User: What surface does this minibinder cover on its target, the bacterial protein-export chaperone SecB?

Target: MAEENQGAAGANQANQQQGARMGVQHVYLRDASFEAPNVLELDQSSGQPDVNLNLSQRSNQIDENRWEVVLSITVTSKQAGKTAFLCEVHYGGIFQFGGFTEQQLPYVINVLCPDVLFPYCRNQISSMVSAGGFYMPPLQPINFEAIFRQRLEQAQQEGDQNQQANGQDQSESAQAQQGSGQGDEAQSDADN

Starting binder: QSSLKKLSLEFEFDLDDDAYTKEDVESPIRHAMRLFQYMLEQAEDDDEDYEPSLTVKIRFKDSN

Predicted complex (target, then binder):
Amino acid sequence: MAEENQGAAGANQANQQQGARMGVQHVYLRDASFEAPNVLELDQSSGQPDVNLNLSQRSNQIDENRWEVVLSITVTSKQAGKTAFLCEVHYGGIFQFGGFTEQQLPYVINVLCPDVLFPYCRNQISSMVSAGGFYMPPLQPINFEAIFRQRLEQAQQEGDQNQQANGQDQSESAQAQQGSGQGDEAQSDADN
Amino acid sequence: QSSLKKLSLEFEFDLDDDAYTKEDVESPIRHAMRLFQYMLEQAEDDDEDYEPSLTVKIRFKDSN
Repeated sequence: MAEENQGAAGANQANQQQGARMGVQHVYLRDASFEAPNVLELDQSSGQPDVNLNLSQRSNQIDENRWEVVLSITVTSKQAGKTAFLCEVHYGGIFQFGGFTEQQLPYVINVLCPDVLFPYCRNQISSMVSAGGFYMPPLQPINFEAIFRQRLEQAQQEGDQNQQANGQDQSESAQAQQGSGQGDEAQSDADN
Repeated sequence: QSSLKKLSLEFEFDLDDDAYTKEDVESPIRHAMRLFQYMLEQAEDDDEDYEPSLTVKIRFKDSN
């Protein structure tokens, strides 16, 4: 699968008024794992599974106009207090940015980039869980803008009080419950 | 005062069709529109008129 990078002819607005540009050059699986540690011990009709998600992301600048953004999703499914499976994926993307202000760039990195990466994560997780012999409904959509706004509000509070907390900030991670329950629907509020 | 300035936002996504459905692109498109609306609101603080241009190009590539 040799795919040429063709969308990156980044036309900068050298003499233009205001122009911003974003593109994705490359999406790749950085790491993935699947474990089913109790497959022989689980009672298959012991009730509904309890599914939890943990989300995190990181970004780093590669060069003047390019960033890597990595979206990491960990899915843990439990039945009767025992782990049925644990699935973790890390998807990276190389994103090209141009023309964004410092105020705009955090939104692009923390909302738009994860939006692009999430379907890759969802698809990979579904494939691995199915290959493990388990069923899980597809991951519900994640509202990355809401996570970003919540993180901004918390950072402004902490920045006003102090920043000696050494950056121990868990607002980047989100936990959502994606189990099946009585009357469960894919769009029901799983508390994101 | 002067000629119309351009305010543009361009998004280019080359996406794999084995990972994406058409519904999967709704969120990034909505967020791109929201970002562009914010850019327009900031541009209104200038004394100039802007010609807006939002382009979102999404291509689904077959895996061969």

Advisor: The binder's first strand pairs with SecB's strand around Ala20 to Met22, while its loop and helix cover the helical surface from SecB Tyr107 to Arg122 and reach Glu145. All structures and binding effects here are computational predictions, not measurements.

User: Does the binder change p.Lys6Pro leave binding intact?

Advisor: Yes, and it is predicted to improve it. Lys6, on the strand, only grazes SecB Gln17 and Gln18. Proline makes no lasting contact, and binder Asp16 loses a hydrogen bond to SecB Tyr120, so the contacts don't explain the gain. This candidate becomes the running best.

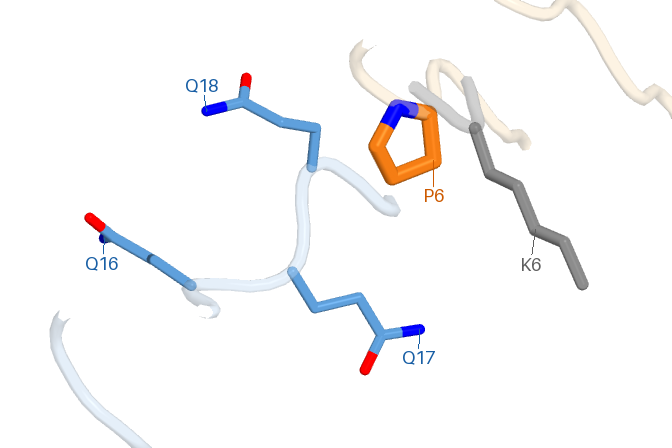
p.Lys6Pro beside SecB Gln16, Gln17 and Gln18, with the old side chain gray, the new one orange and target residues blue. Each close-up shows one of several predicted models, with close polar atoms joined by dashes; the text follows the consensus of the predictions, so the two can differ.

User: Describe the change in predicted affinity from p.Tyr20Val with p.Asp24Lys.

Advisor: Predicted affinity falls sharply, with no reliable pose. The loop's Tyr20 lies against SecB Val116, Pro119 and Tyr120, and the helix's Asp24 forms a salt bridge with SecB Arg122. Lysine may repel that arginine, though valine could share the blame.

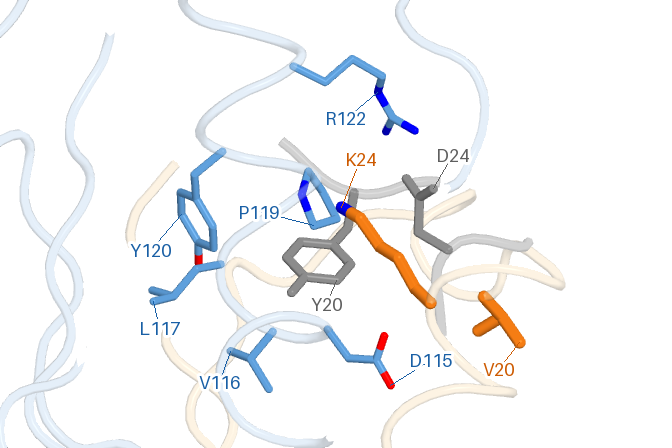
p.Tyr20Val and p.Asp24Lys laid onto the earlier pose, near SecB Val116, Pro119, Tyr120 and Arg122.

User: Should I prioritize p.Leu9Met with p.Leu15Gln?

Advisor: No, predicted binding drops steeply and the placement becomes uncertain. On the strand, Leu9 rests on SecB Ala20 and Phe100, while Leu15 skims Val116 and Tyr120. Polar glutamine might disturb hydrophobic packing, but the two effects can't be separated.

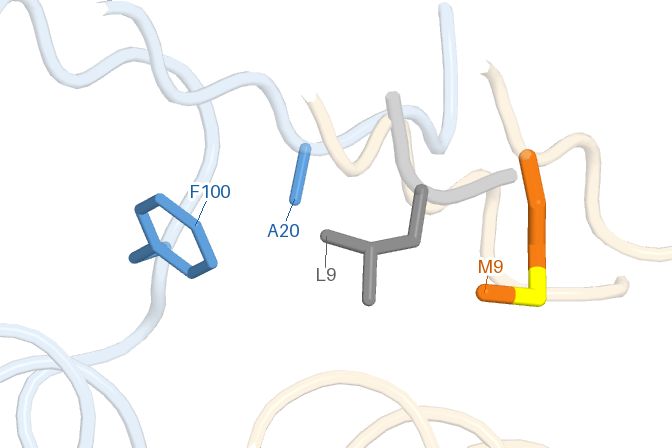
p.Leu9Met laid onto the earlier pose, beside SecB Ala20 and Phe100.

User: How does p.Pro6His with p.Glu12Tyr compare with the running best?

Advisor: It falls short in predicted affinity. His6 adds contact with SecB Gln17, and Tyr12 leans on Arg21 while keeping the strand's backbone hydrogen bonds. Losing proline, or a negative charge near Arg21, may outweigh the added packing.

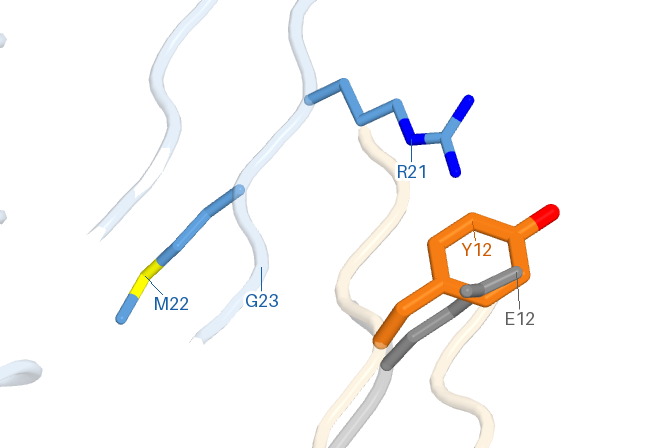
p.Glu12Tyr beside SecB Arg21, Met22 and Gly23.

User: How would p.Leu15Arg with p.Ala19Ser change the interaction?

Advisor: It would be expected to weaken it greatly, leaving no dependable pose. Ala19, in the loop, sits against SecB Tyr120, which Leu15 brushes. Both replacements are more polar, plausibly a poor match for this hydrophobic patch.

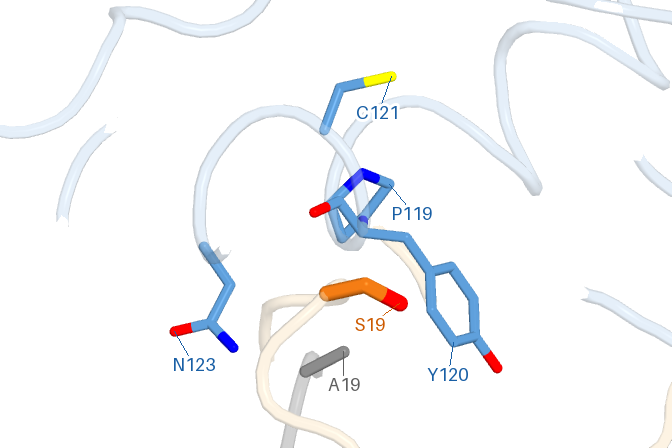
p.Ala19Ser laid onto the earlier pose, near SecB Pro119, Tyr120 and Asn123.

User: Does p.Pro6Tyr with p.Ser27Asp leave binding intact?

Advisor: No, it impairs predicted binding. Tyr6 hardly reaches SecB Gln17 and Gln18. On the helix, Ser27's hydrogen bond to SecB Asp115 gives way to two neighboring negative charges. Repulsion is plausible, although proline is also lost.

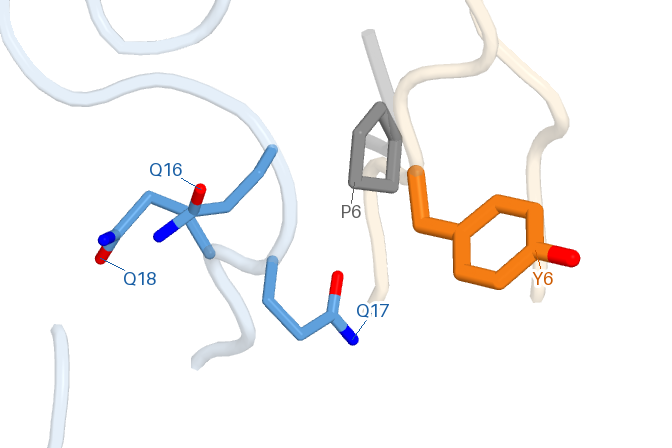
p.Pro6Tyr beside SecB Gln16, Gln17 and Gln18.

User: What happens to affinity with p.Leu9Ile and p.His31Tyr?

Advisor: Predicted affinity holds steady. Ile9 keeps SecB Ala20 but loses Phe100. In the helix, Tyr31 still covers SecB Val111 and Leu112, trading histidine's hydrogen bonds with Asp115 and Glu145 for one to the Phe144 backbone. Gains and losses may cancel, and the running best stands.

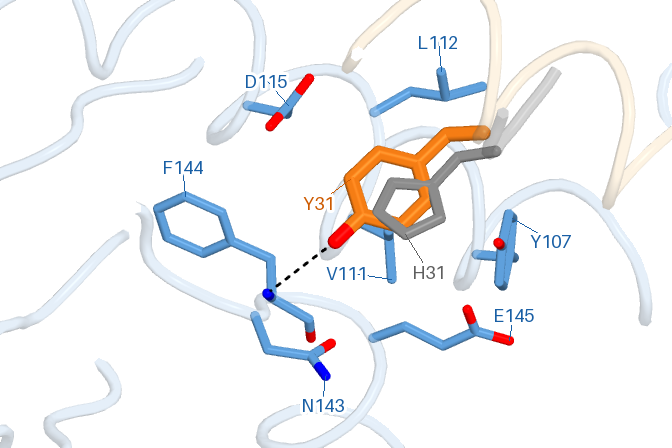
p.His31Tyr among SecB Val111, Leu112, Asp115, Phe144 and Glu145.

User: Is p.Asp24Gln worth prioritizing?

Advisor: No, predicted binding falls, and the pose is uncertain. Asp24 touches SecB Pro119 and pairs with Arg122. Neutral glutamine cannot form that salt bridge, which suggests the negative charge matters and fits the earlier lysine result.

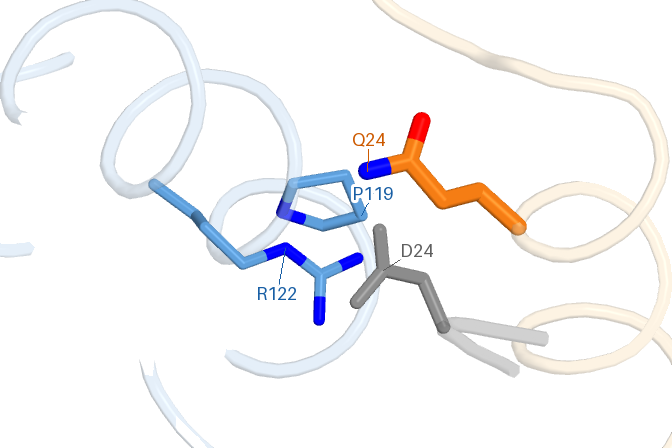
p.Asp24Gln near SecB Pro119 and Arg122.

User: How does p.Phe13Leu with p.Ser27Thr compare?

Advisor: It outperforms the running best in the predictions and replaces it. On the strand, Leu13 contacts SecB Val24 and Val116, where phenylalanine met Met22 and Val116. Thr27 nestles against Asp115 instead of hydrogen bonding, and binder Leu35 gains SecB Phe100. The nonpolar fit may be better, but neither change can be credited alone.

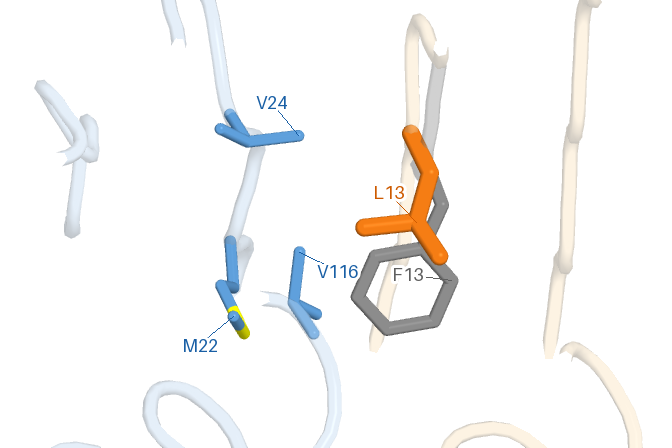
p.Phe13Leu beside SecB Met22, Val24 and Val116.

User: How would p.Pro28Ile affect the interaction?

Advisor: It is predicted to strengthen it. Pro28 touches SecB Asp115, and isoleucine keeps that contact while reaching Val116. Extra hydrophobic burial probably helps, and removing proline may steady the binder's helix. This change carries forward.

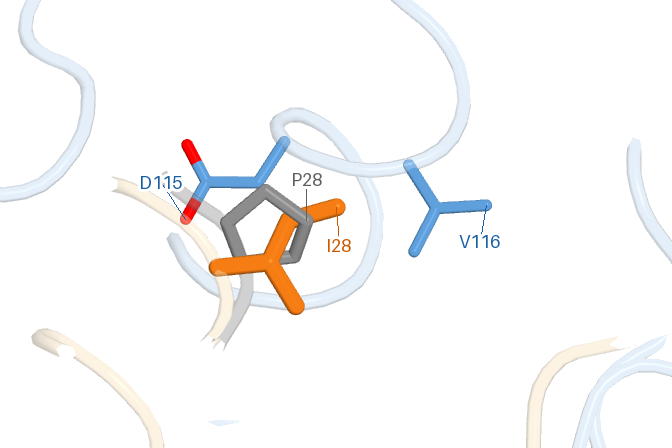
p.Pro28Ile beside SecB Asp115 and Val116.

User: Does p.Ala32Ser leave binding intact?

Advisor: Yes, predicted binding is essentially untouched. Either side chain at this helix position only grazes SecB Leu112, so the hydroxyl seems to offer little. Alanine stays.

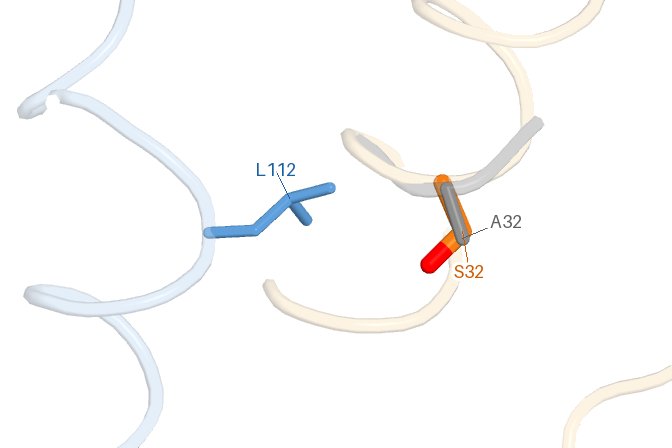
p.Ala32Ser near SecB Leu112.

User: Describe the effect of p.Phe11Val with p.Ala19Ile on affinity.

Advisor: Predicted affinity rises. Val11 gives up most of phenylalanine's strand contact with SecB Met22 and Leu112. Ile19 keeps alanine's contact with SecB Pro119 and its backbone hydrogen bond to Arg122, and adds Tyr120 and Asn123. That broader coverage may explain the gain, though it isn't isolated. Both changes join the running best.

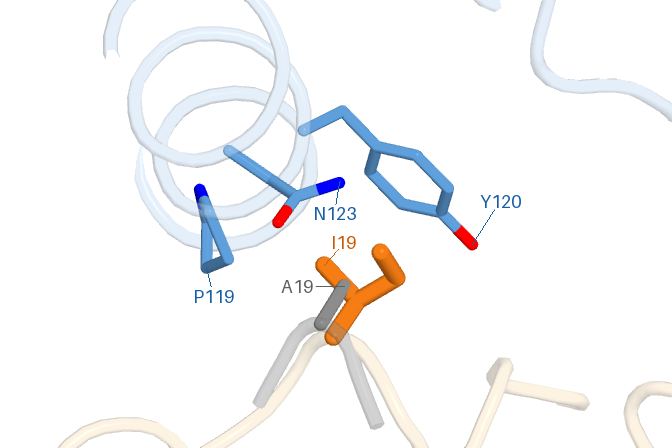
p.Ala19Ile against SecB Pro119, Tyr120 and Asn123.

User: Should I prioritize p.His31Leu?

Advisor: No, predicted binding falls. Leucine lies against SecB Val111, Leu112, Asp115 and Glu145, but loses histidine's hydrogen bonds to Asp115 and Tyr107. Since tyrosine was tolerated in an earlier pair, this position may favor a ring that can hydrogen bond.

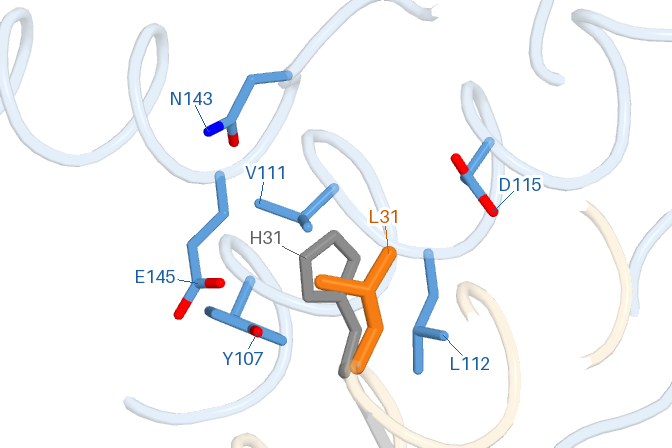
p.His31Leu among SecB Tyr107, Val111, Leu112, Asp115 and Glu145.

User: How does p.Tyr20Met compare with the running best?

Advisor: It matches it closely in predicted affinity. Methionine keeps SecB Pro119 but loses Tyr120 and the hydrogen bond to Val116's backbone. Those contacts appear dispensable here, although tyrosine is retained.

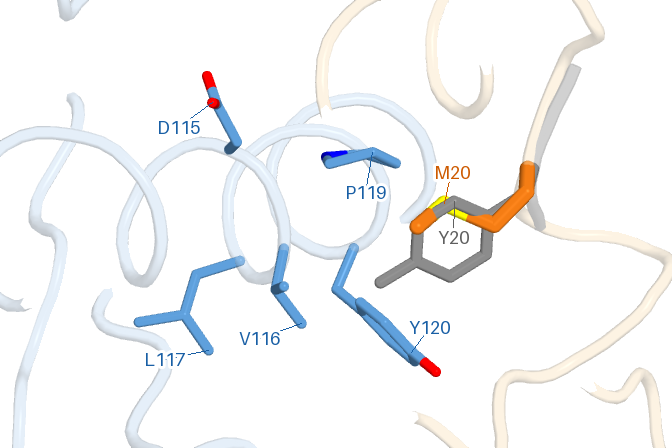
p.Tyr20Met near SecB Val116, Pro119 and Tyr120.

User: How would p.Ser3Asn with p.Ala32Ser change the interaction?

Advisor: The predictions say it likely wouldn't. Position 3, in a loop, has no persistent SecB contact with either residue, and Ser32 again just skims SecB Leu112. Neither is adopted.

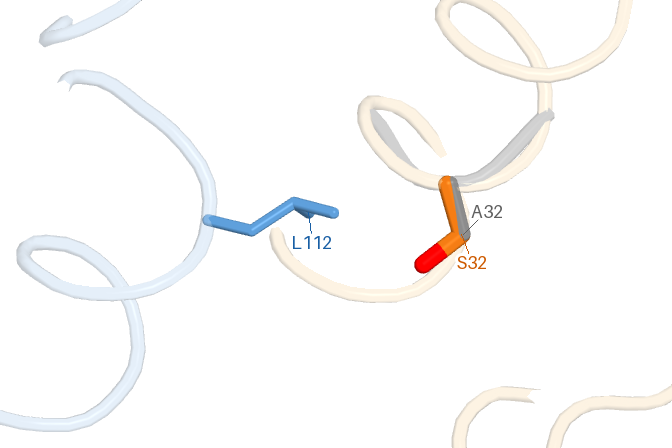
p.Ala32Ser near SecB Leu112.

User: Does p.Arg34Asn with p.Tyr38Met leave binding intact?

Advisor: Yes, predicted binding is about the same. Asn34 turns a salt bridge with SecB Glu145 into a hydrogen bond and removes a positive charge near Arg149. Further along the helix, Met38 settles on SecB Tyr107, where tyrosine only brushed Gln103 and Gln104. These effects may balance, and the running best stays.

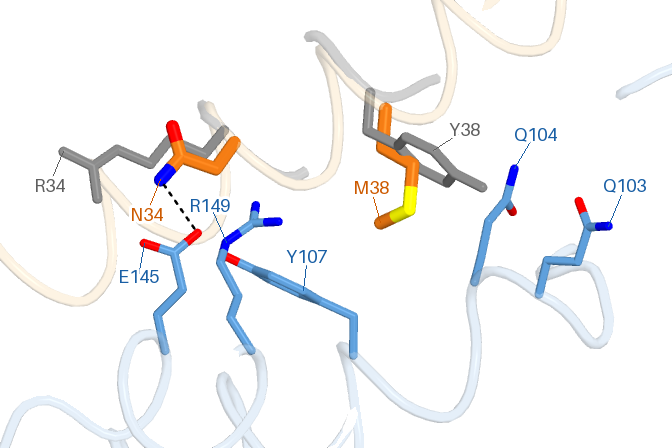
p.Arg34Asn and p.Tyr38Met near SecB Gln103, Gln104, Tyr107, Glu145 and Arg149.

User: Which design comes out best overall?

Advisor: The one carrying p.Lys6Pro, p.Phe11Val, p.Phe13Leu, p.Ala19Ile, p.Ser27Thr and p.Pro28Ile. It is predicted to bind far better than the start, with a confidently modelled interface.

Final binder: QSSLKPLSLEVELDLDDDIYTKEDVETIIRHAMRLFQYMLEQAEDDDEDYEPSLTVKIRFKDSN

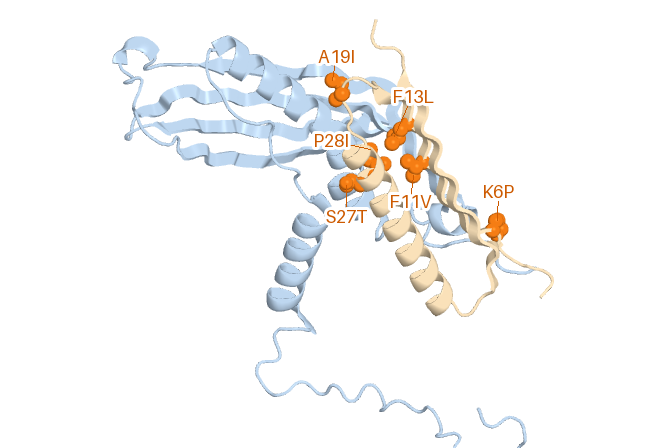
The final complex, with SecB pale blue, the binder pale orange and side chains that differ from the start as orange spheres.

User: What does SecB want from a binder?

Advisor: The predictions favor a strand whose positions 8, 10 and 12 pair with SecB's backbone from Gln18 to Met22, backed by aliphatic side chains. Binder Leu9 and Leu35 meet SecB Phe100, Leu13 and Ile28 meet Val116, and Ile19 covers Pro119 and Tyr120. Position 20 accepts tyrosine or methionine against Pro119.

Among polar contacts, they favor an acid at binder position 24 facing SecB Arg122, and a hydrogen-bonding ring at 31 near Asp115. Proline at 6 is preferred for reasons the contacts don't reveal.

They argue against removing the charge at 24 or putting leucine at 31. More tentatively, since those changes came in pairs, they disfavor polar residues at 15 and 19, and an acid at 27 beside SecB Asp115.